The antibody Fv studied here covers a patch of adenosylcobinamide kinase, from Clostridia, where helices meet glutamate-rich loops. The surface mixes charged side chains with phenylalanines, an alanine and a methionine. The interfaces are computer models, and each effect on binding is a prediction from evaluating those models, not a measurement.

Target sequence: MKLYIGGAYQGQEELARQENPDGEIFERFHETIRGKVQKEGQEALAFAEMFCREHPEAVIVSDEVGSGVVPMAAEDRAFRETVGRVLCVIARNAEQVTRCVCGIGVRIK

Starting Fv: VH: EVQLVESGGGLVQPGRSLRLSCAASGFTFRNYAMHWARQVPGKGLEWVSGIYGSEGDIEYADSVKGRFAMSRDNAKNSLYLEMNSLRTEDTALYYCAKLGGDFNSRSKGSKDVWGQGTTVTVSS VL: DIQMTQSPSSLSASVGDRVTITCRASQSIYNFLSWYQQKPGKAPKLLINSASDLQSGVPPWFSGSGSGTDFTLTISSLQPEDFATYYCQQQYSPSYTFGQGTKVEIK

This is the structural model for those sequences.
């Protein structure tokens, strides 16, 4: 399992494709979390564990939604927390984690 | 085109062994957990086993635990079920499956995939 | 293993009827519940994932609801092609148990 993360528009999708030309890539994973996880907390962790179980060698690309301005709406704040918790579980299970900054990948695991 | 094809079914006596195979194509096999399920004709579906990693994160239904051994070969896009100490109640149509919904936002095609099944008959 | 109990085991209905099938888990599975349709001689087909997420190509008269332990599959207006057996399956625990099935037959 490999994880590529970064702020919006940092090029993590392009970098993942370049480094994994033959792989199936789970892009925009923060949006998948939005669509599949309705509650923060234990449901989010259960989702993350189930995903890692189902996709043992996947390449995952996600925005770091928690690294920007704090949203005013409570639902948007809950989404930020949910993504952060899910990505922590994915990163623990990943053999490689790369953070993309301005189109440049930094290996953090 | 996404496809799973089972083989290795047949007629065997109780106490004997059989090895089922499943050939996968049309998707990145190593990215997905793989499962075996079975169905006695005219009866319900039973989940048999799932393999969640290349290094043997494997779960079995209680009814087969200790008798069946699941494995995969990602280089050959192949899934296996070794069935030992077979019993008459193991008689069923055995499916190879990629279970679960679509988690890939781009493809939408990462849905469940089932093979046609292979029949195992255990009788004297 | 988590037990999944479906109700009813079978039912008879007419075209156009509203059909409701329930599934109960022996413990909370949050929303990690799938619904499958199976016609005779065919492999199962995924209809609904995550309790309520209708899969692509599935008719809009199917819907799913529930969370925790109690889940419902609803067919709002039964069509001739919907006479089949329906299964729930939990994917919360690594032992992906199925319900026993609900057969929907022509009245």
């Amino acid at each position: 399992m490999k994880l590529y993360i970064g702020g919006a528009y940092q090029g993590q999708e392009e970098l993942a494709r370049q480094e994994n030309p033959d792989g199936e890539i789970f892009e925009r994973f923060h949006e998948t979390i939005r669509g599949k996880v309705q509650k923060e907390g234990q449901e989010a962790l259960a989702f993350a564990e189930m995903f890692c179980r189902e996709h043992p060698e996947a390449v995952i690309v996600s925005d770091e939604v928690g690294s920007g301005v704090v949203p005013m709406a409570a639902e948007d704040r809950a989404f930020r927390e949910t993504v952060g918790r899910v990505l922590c579980v994915i990163a623990r299970n990943a053999e490689q984690v790369t953070r993309c900054v301005c189109g440049i990948g930094v290996r953090i695991k | 085109e996404v496809q799973l094809v089972e083989s290795g079914g047949g007629l065997v006596q109780p106490g004997r062994s059989l090895r089922l195979s499943c050939a996968a194509s049309g998707f990145t096999f190593r990215n997905y957990a793989m499962h075996w399920a079975r169905q006695v004709p005219g009866k319900g579906l039973e989940w048999v086993s799932g393999i969640y990693g290349s290094e043997g994160d494997i779960e079995y239904a209680d009814s087969v635990k200790g008798r069946f051994a699941m494995s995969r070969d990602n280089a050959k896009n192949s899934l296996y079920l070794e069935m030992n100490s077979l019993r008459t109640e193991d008689t069923a149509l055995y499916y190879c499956a990629k279970l679960g919904g679509d988690f890939n936002s781009r493809s939408k095609g990462s849905k469940d995939v089932w093979g046609q099944g292979t029949t195992v008959t255990v009788s004297s | 293993d988590i037990q999944m109990t479906q109700s009813p085991s079978s039912l008879s209905a007419s075209v156009g009827d509203r059909v409701t099938i329930t599934c109960r888990a022996s413990q909370s599975i949050y929303n990690f519940l799938s619904w499958y349709q199976q016609k005779p001689g065919k492999a199962p087909k995924l209809l609904i994932n995550s309790a309520s997420d209708l899969q692509s190509g599935v008719p809009p008269w199917f819907s799913g609801s529930g969370s925790g332990t109690d889940f419902t599959l609803t067919i709002s207006s039964l069509q001739p092609e919907d006479f089949a057996t329906y299964y729930c399956q939990q994917q919360y625990s690594p032992s992906y148990t199925f319900g026993q099935g609900t057969k929907v037959e022509i009245k």

Numbering runs sequentially along each chain, without an antibody scheme. Binder residues are tagged heavy or light, and all others belong to the target. Each round is compared with the baseline, the best design up to that point.

## Round 1: heavy position 53

What does heavy G53Y do in CDR-H2?

Prediction: It is strongly deleterious. Heavy Gly53 only grazes target Pro56, and the tyrosine variant yields no reliable pose. A bulky ring may not fit here, or the loop may need glycine's flexibility.

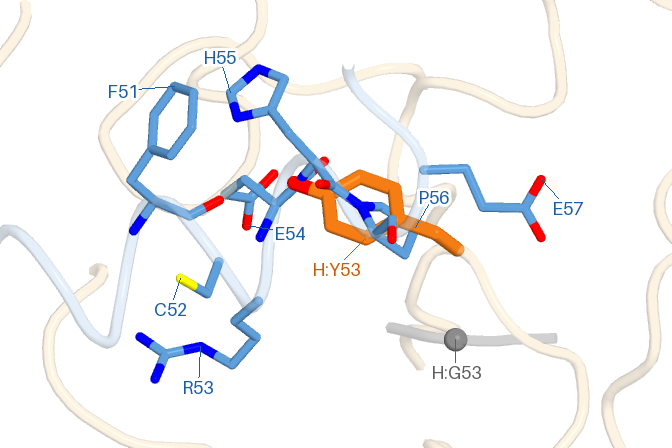
Heavy G53Y overlaid on the earlier pose near target Glu54 and Pro56, with the old side chain gray, the new one orange and target residues blue. Only one of the repeated predictions is pictured each time, with dashes for its possible hydrogen bonds; only those that persist from model to model count as bonds in the text.

## Round 2: light position 92

How does light Y92K fare in CDR-L3?

Prediction: Binding weakens sharply. Light Tyr92 hydrogen-bonds to target Arg53 through its backbone, and with lysine the complex cannot be modelled confidently. Lysine has the same backbone, so the likelier trouble is the lost ring or a positive charge near the arginine.

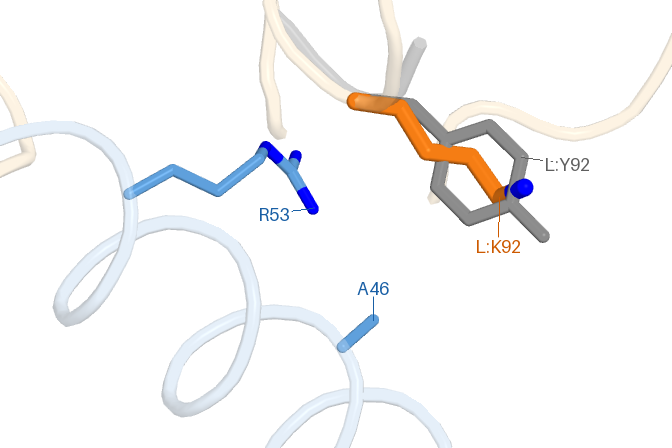
Light Y92K with target Ala46 and Arg53.

## Round 3: light position 31

What follows from light N31D in CDR-L1?

Prediction: The mutation is deleterious. Light Asn31 sits at the fringe of target Lys36 and Glu43, and the variant's placement is uncertain. Repulsion from the glutamate may outweigh any attraction to the lysine.

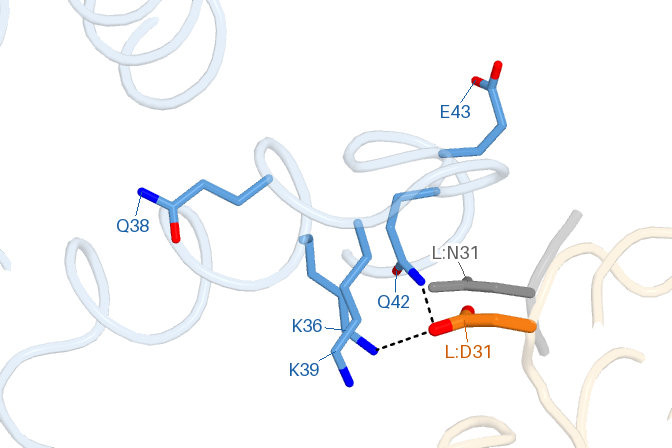
Light N31D near target Lys36 and Glu43.

## Round 4: heavy positions 53 and 103

What happens with heavy G53D/F103L?

Prediction: Binding is much weaker, and no dependable pose emerges. In CDR-H3, heavy Phe103 nestles among target Phe26, Lys36, Phe47, Met50, Phe51 and His55. Leucine may fill this aromatic cluster poorly, while aspartate replaces a glycine beside an acidic loop. Either change could be responsible.

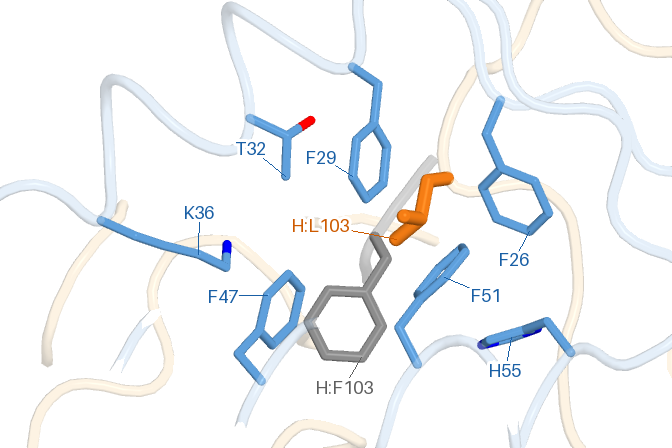
Heavy F103L among target Phe26, Phe47, Phe51 and His55.

## Round 5: heavy position 31

How does heavy N31S affect binding from CDR-H1?

Prediction: It strengthens binding and becomes the baseline. Heavy Asn31 hydrogen-bonds to the backbone of target Glu24. Serine instead rests against Glu24 and bonds to the backbone of Glu57, so the shorter polar side chain seems better sized to link these two loops.

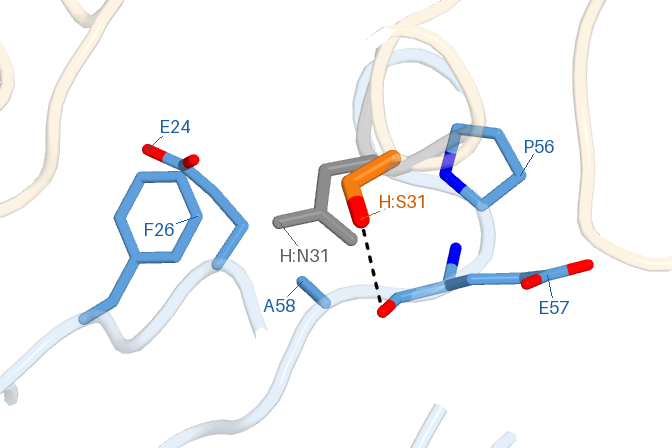
Heavy N31S with target Glu24 and Glu57.

## Round 6: light position 32

What is the effect of light F32L in CDR-L1?

Prediction: It is beneficial and is carried forward. Leucine meets the same hydrophobic helix face as phenylalanine: target Ala46, Phe47 and Met50. Nearby, light Ser67 takes over a hydrogen bond to Glu43 from light Asn31. The unchanged partners do not explain the gain, though leucine may settle against them more easily.

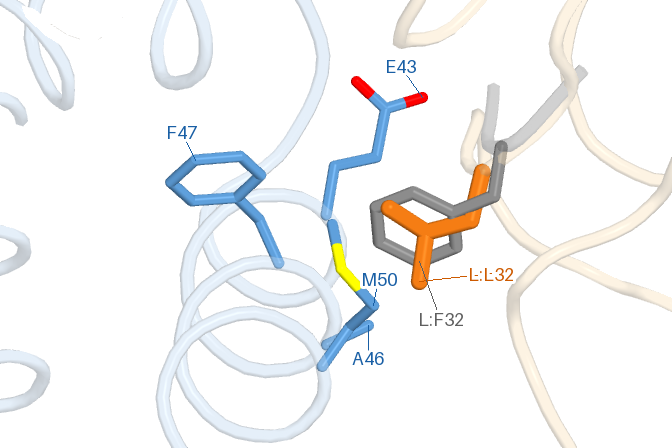
Light F32L beside target Ala46, Phe47 and Met50.

## Round 7: heavy positions 52 and 54

How does CDR-H2 respond to heavy Y52I/S54P?

Prediction: The pair is highly deleterious and leaves the pose unresolved. In the baseline, heavy Tyr52 lies against target Arg53 and Glu54, while heavy Ser54 has no stable partner. Proline could distort the loop, but this round cannot separate that from losing the ring.

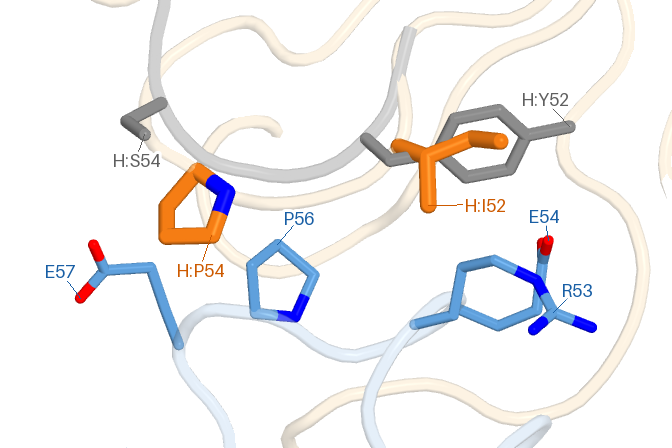
Heavy Y52I/S54P overlaid on the earlier pose near target Arg53, Glu54 and Pro56.

## Round 8: heavy 52 and light 31

What about heavy Y52I/light N31F?

Prediction: Together they weaken binding. Heavy Ile52 keeps target Arg53 but loses Glu54. Light Phe31 extends beyond Glu43 to Lys36 and Phe47, while light Ser67 loses its bond to Glu43. The ring may crowd charged groups that prefer water, though neither mutation is isolated here.

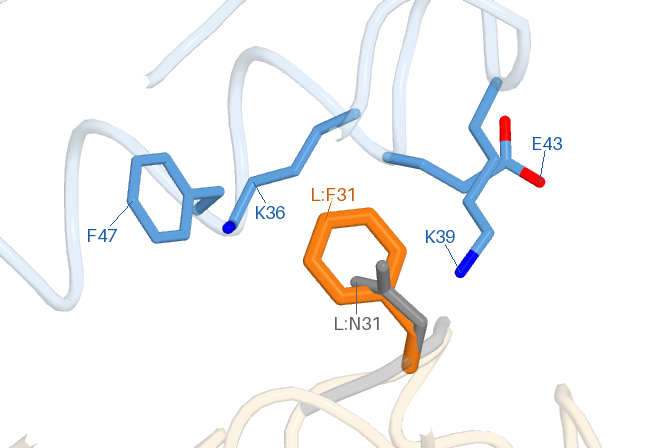
Light N31F with target Lys36, Glu43 and Phe47.

## Round 9: light position 32

Where does light L32S lead?

Prediction: To weaker binding. Light Leu32 covers target Ala46, Phe47 and Met50, whereas serine only brushes the first two. It is probably too small and polar for this patch, so leucine stays.

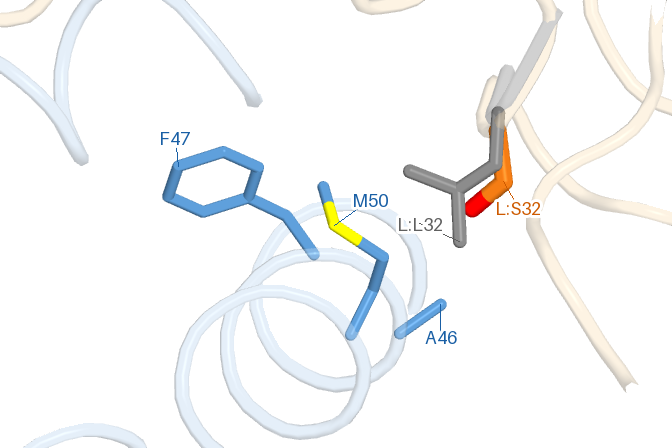
Light L32S facing target Ala46, Phe47 and Met50.

## Round 10: light positions 31 and 96

What does light N31T/Y96W do across CDR-L1 and CDR-L3?

Prediction: The combination is beneficial, and both mutations join the baseline. Light Thr31 leans on target Glu43, as asparagine did. Light Tyr96 touches and hydrogen-bonds to both Arg53 and Glu54, while tryptophan, with its broader ring and NH donor, engages only Glu54. Elsewhere, heavy Thr28 and Ser31 gain bonds to the backbones of Asp22 and Glu57, although heavy Phe103 loses His55. The benefit may reflect a resettled interface and cannot be assigned to either mutation alone.

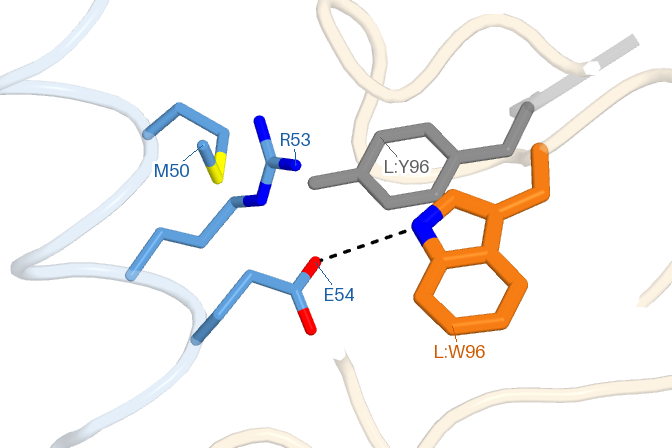
Light Y96W with target Met50, Arg53 and Glu54.

## Round 11: light position 93

How does light S93G play out in CDR-L3?

Prediction: It is neutral, so the baseline stands. Serine and glycine both hydrogen-bond to target Arg53 through the main chain, which needs no side chain.

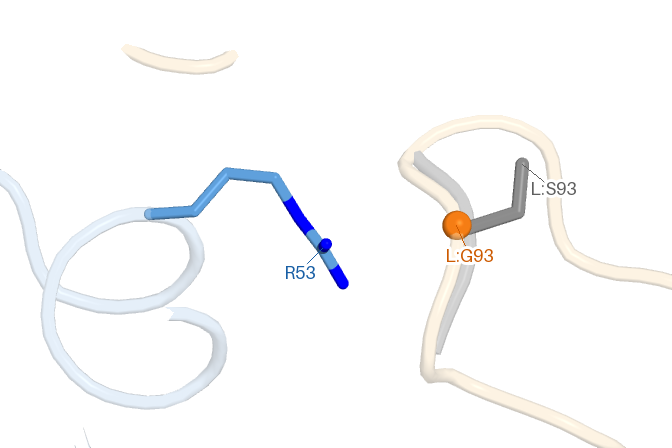
Light S93G beside target Arg53.

## Round 12: heavy positions 32 and 52

What comes of heavy Y32P/Y52Q?

Prediction: Binding weakens. In CDR-H1, heavy Tyr32 spans target Glu24, Phe26 and His55, but proline merely skims Glu54, His55 and Pro56. Heavy Gln52 retains only Arg53. Heavy Phe103 also loses Phe26, and heavy Leu99 loses Met50. New polar contacts in CDR-H3 apparently cannot make up for the lost packing, though the two mutations' shares are unknown.

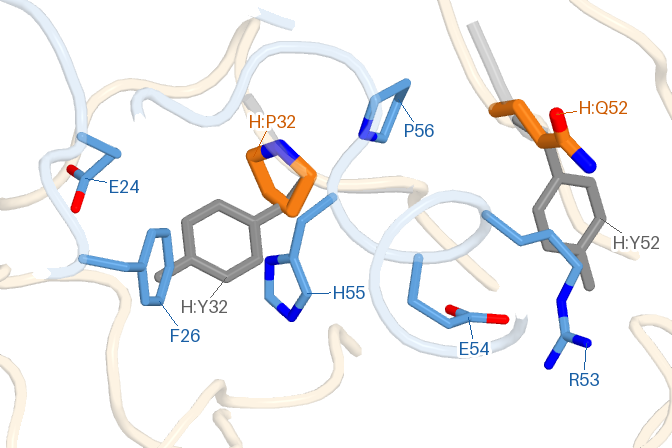
Heavy Y32P/Y52Q near target Glu24, Phe26, Arg53 and His55.

## Round 13: light position 50

What does light S50N change in CDR-L2?

Prediction: Binding stays about the same, and serine is retained. Light Ser50 hydrogen-bonds to target Lys36, while asparagine simply rests against it. That bond appears dispensable, perhaps because light Asp53 already pairs with the lysine.

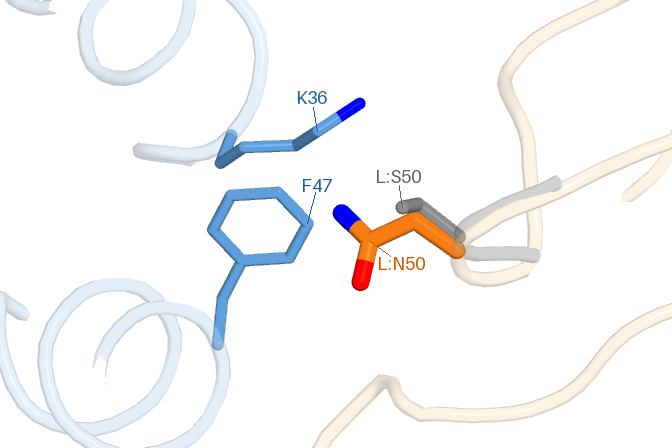
Light S50N with target Lys36 and Phe47.

## Round 14: heavy 27 and light 53

How does heavy F27H/light D53M compare?

Prediction: It is deleterious. Heavy Phe27 hardly reaches target Glu24, and histidine contacts Asp22 instead, while neighboring heavy Thr28 loses its hold on both. Uncharged light Met53 gives up the salt bridge to Lys36 and finds no lasting partner. Either the disturbed CDR-H1 or the missing charge pair could account for the drop.

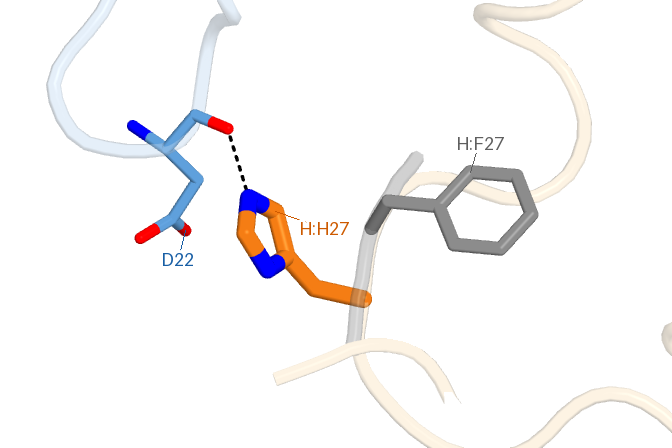
Heavy F27H beside target Asp22, with the old binder overlaid on the new pose.

## Round 15: light position 93

What is the outcome of light S93E?

Prediction: The effect is neutral, and the mutation is not adopted. Glutamate keeps the backbone bond to target Arg53 but forms no salt bridge with it. Heavy Thr28 gains a bond to Glu24 as light Trp96 loses Glu54. As with glycine, the main chain seems to do the work at this position.

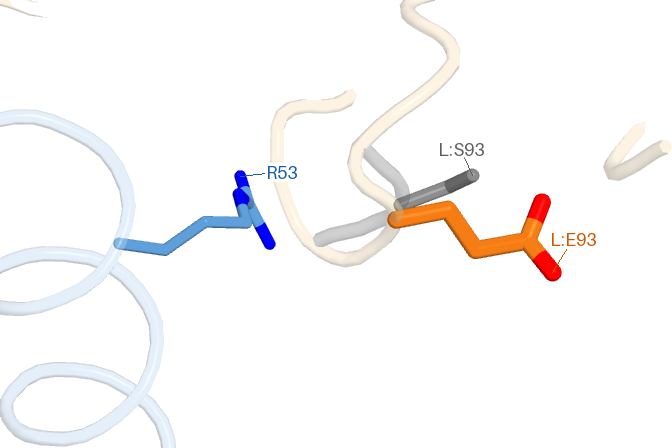
Light S93E next to target Arg53.

## Round 16: heavy position 30

How does heavy R30G register in CDR-H1?

Prediction: Binding is essentially unchanged, so arginine stays. Heavy Arg30 only skirts target Asp22, Gly23, Pro56 and Glu57, and glycine just reaches Glu57. A positive charge near acids seems to add little without a steady pairing.

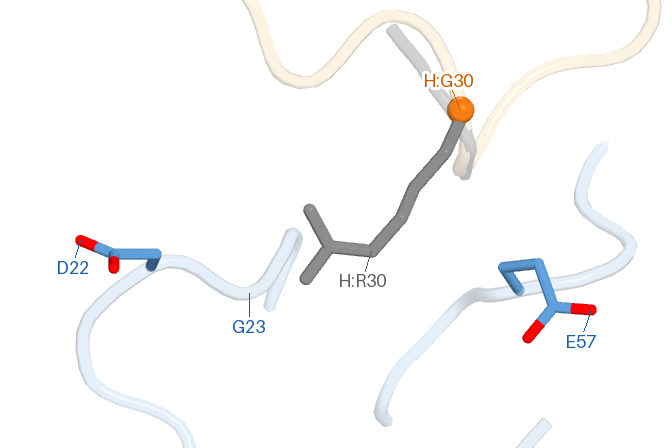
Heavy R30G near target Asp22, Gly23 and Glu57.

## Round 17: heavy position 104

What results from heavy N104G in CDR-H3?

Prediction: It is neutral and leaves the baseline in place. The backbone-to-backbone hydrogen bond with target Glu27 survives, suggesting that the asparagine side chain contributes little. Heavy Phe103 adds a backbone bond to Thr32 without evident benefit.

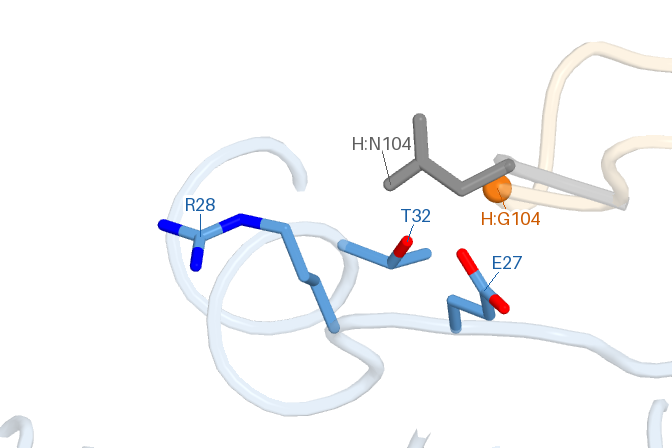
Heavy N104G with target Glu27, Arg28 and Thr32.

## Round 18: heavy position 52

What does heavy Y52I do on its own?

Prediction: It makes no appreciable difference, and tyrosine is kept. Isoleucine holds target Arg53, although both it and light Trp96 lose Glu54. This casts suspicion on heavy S54P and light N31F in rounds 7 and 8, with the caveat that those rounds used an earlier baseline.

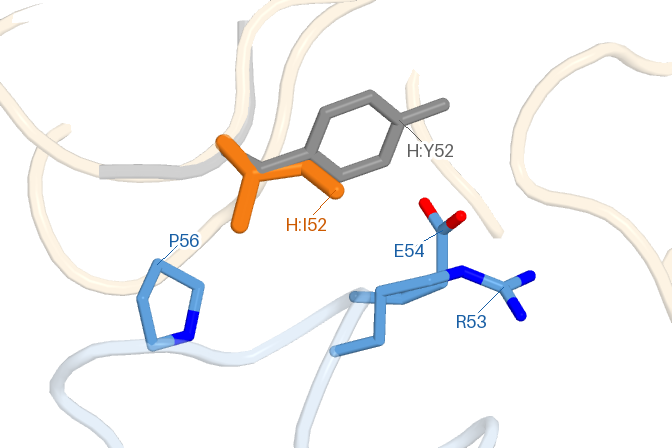
Heavy Y52I with target Arg53, Glu54 and Pro56.

## What the target favors

The best design is the round 10 baseline, carrying heavy N31S and light N31T/F32L/Y96W. It has a confidently modelled interface and is predicted to bind far more strongly than the starting Fv.

Final Fv: VH: EVQLVESGGGLVQPGRSLRLSCAASGFTFRSYAMHWARQVPGKGLEWVSGIYGSEGDIEYADSVKGRFAMSRDNAKNSLYLEMNSLRTEDTALYYCAKLGGDFNSRSKGSKDVWGQGTTVTVSS VL: DIQMTQSPSSLSASVGDRVTITCRASQSIYTLLSWYQQKPGKAPKLLINSASDLQSGVPPWFSGSGSGTDFTLTISSLQPEDFATYYCQQQYSPSWTFGQGTKVEIK

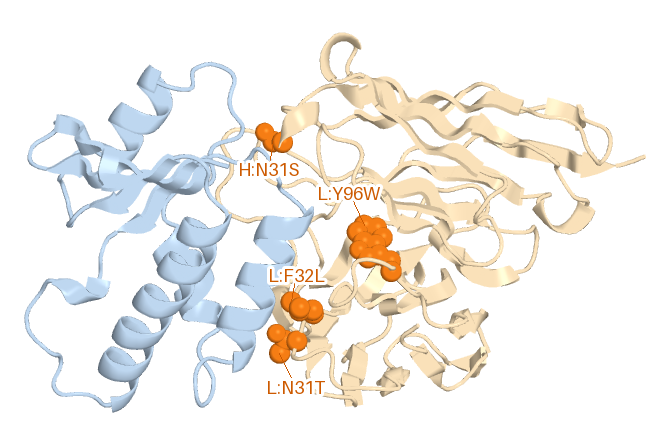
The final complex, with the target pale blue, the binder pale orange and side chains that differ from the start as orange spheres.

The predictions favor hydrophobic cover at the center of the site. Light position 32 does best with leucine against target Ala46, Phe47 and Met50, ahead of phenylalanine or serine. Heavy Phe103 meets Phe26, Phe47 and Phe51, and heavy Tyr32 spans Glu24, Phe26 and His55. Both rings look worth keeping, though each was replaced only alongside another mutation.

At the edges, the models favor small, uncharged polar residues: heavy Ser31 between target Glu24 and Glu57, and light Thr31 beside Glu43, the latter gained together with light Trp96 at Glu54. Light Asp53 supplies a charge partner for Lys36. Backbone bonds from light positions 91 to 93 hold Arg53, and those from heavy Ala33 and Asn104 hold Glu54 and Glu27. Heavy positions 30, 52 and 104 and light positions 50 and 93 tolerate the single substitutions tried.

The predictions argue against replacing heavy Gly53 with a bulky residue, putting lysine in place of light Tyr92 near target Arg53, or placing aspartate at light position 31 near Glu43. With less certainty, they also disfavor proline at heavy positions 32 and 54 and a large ring at light position 31.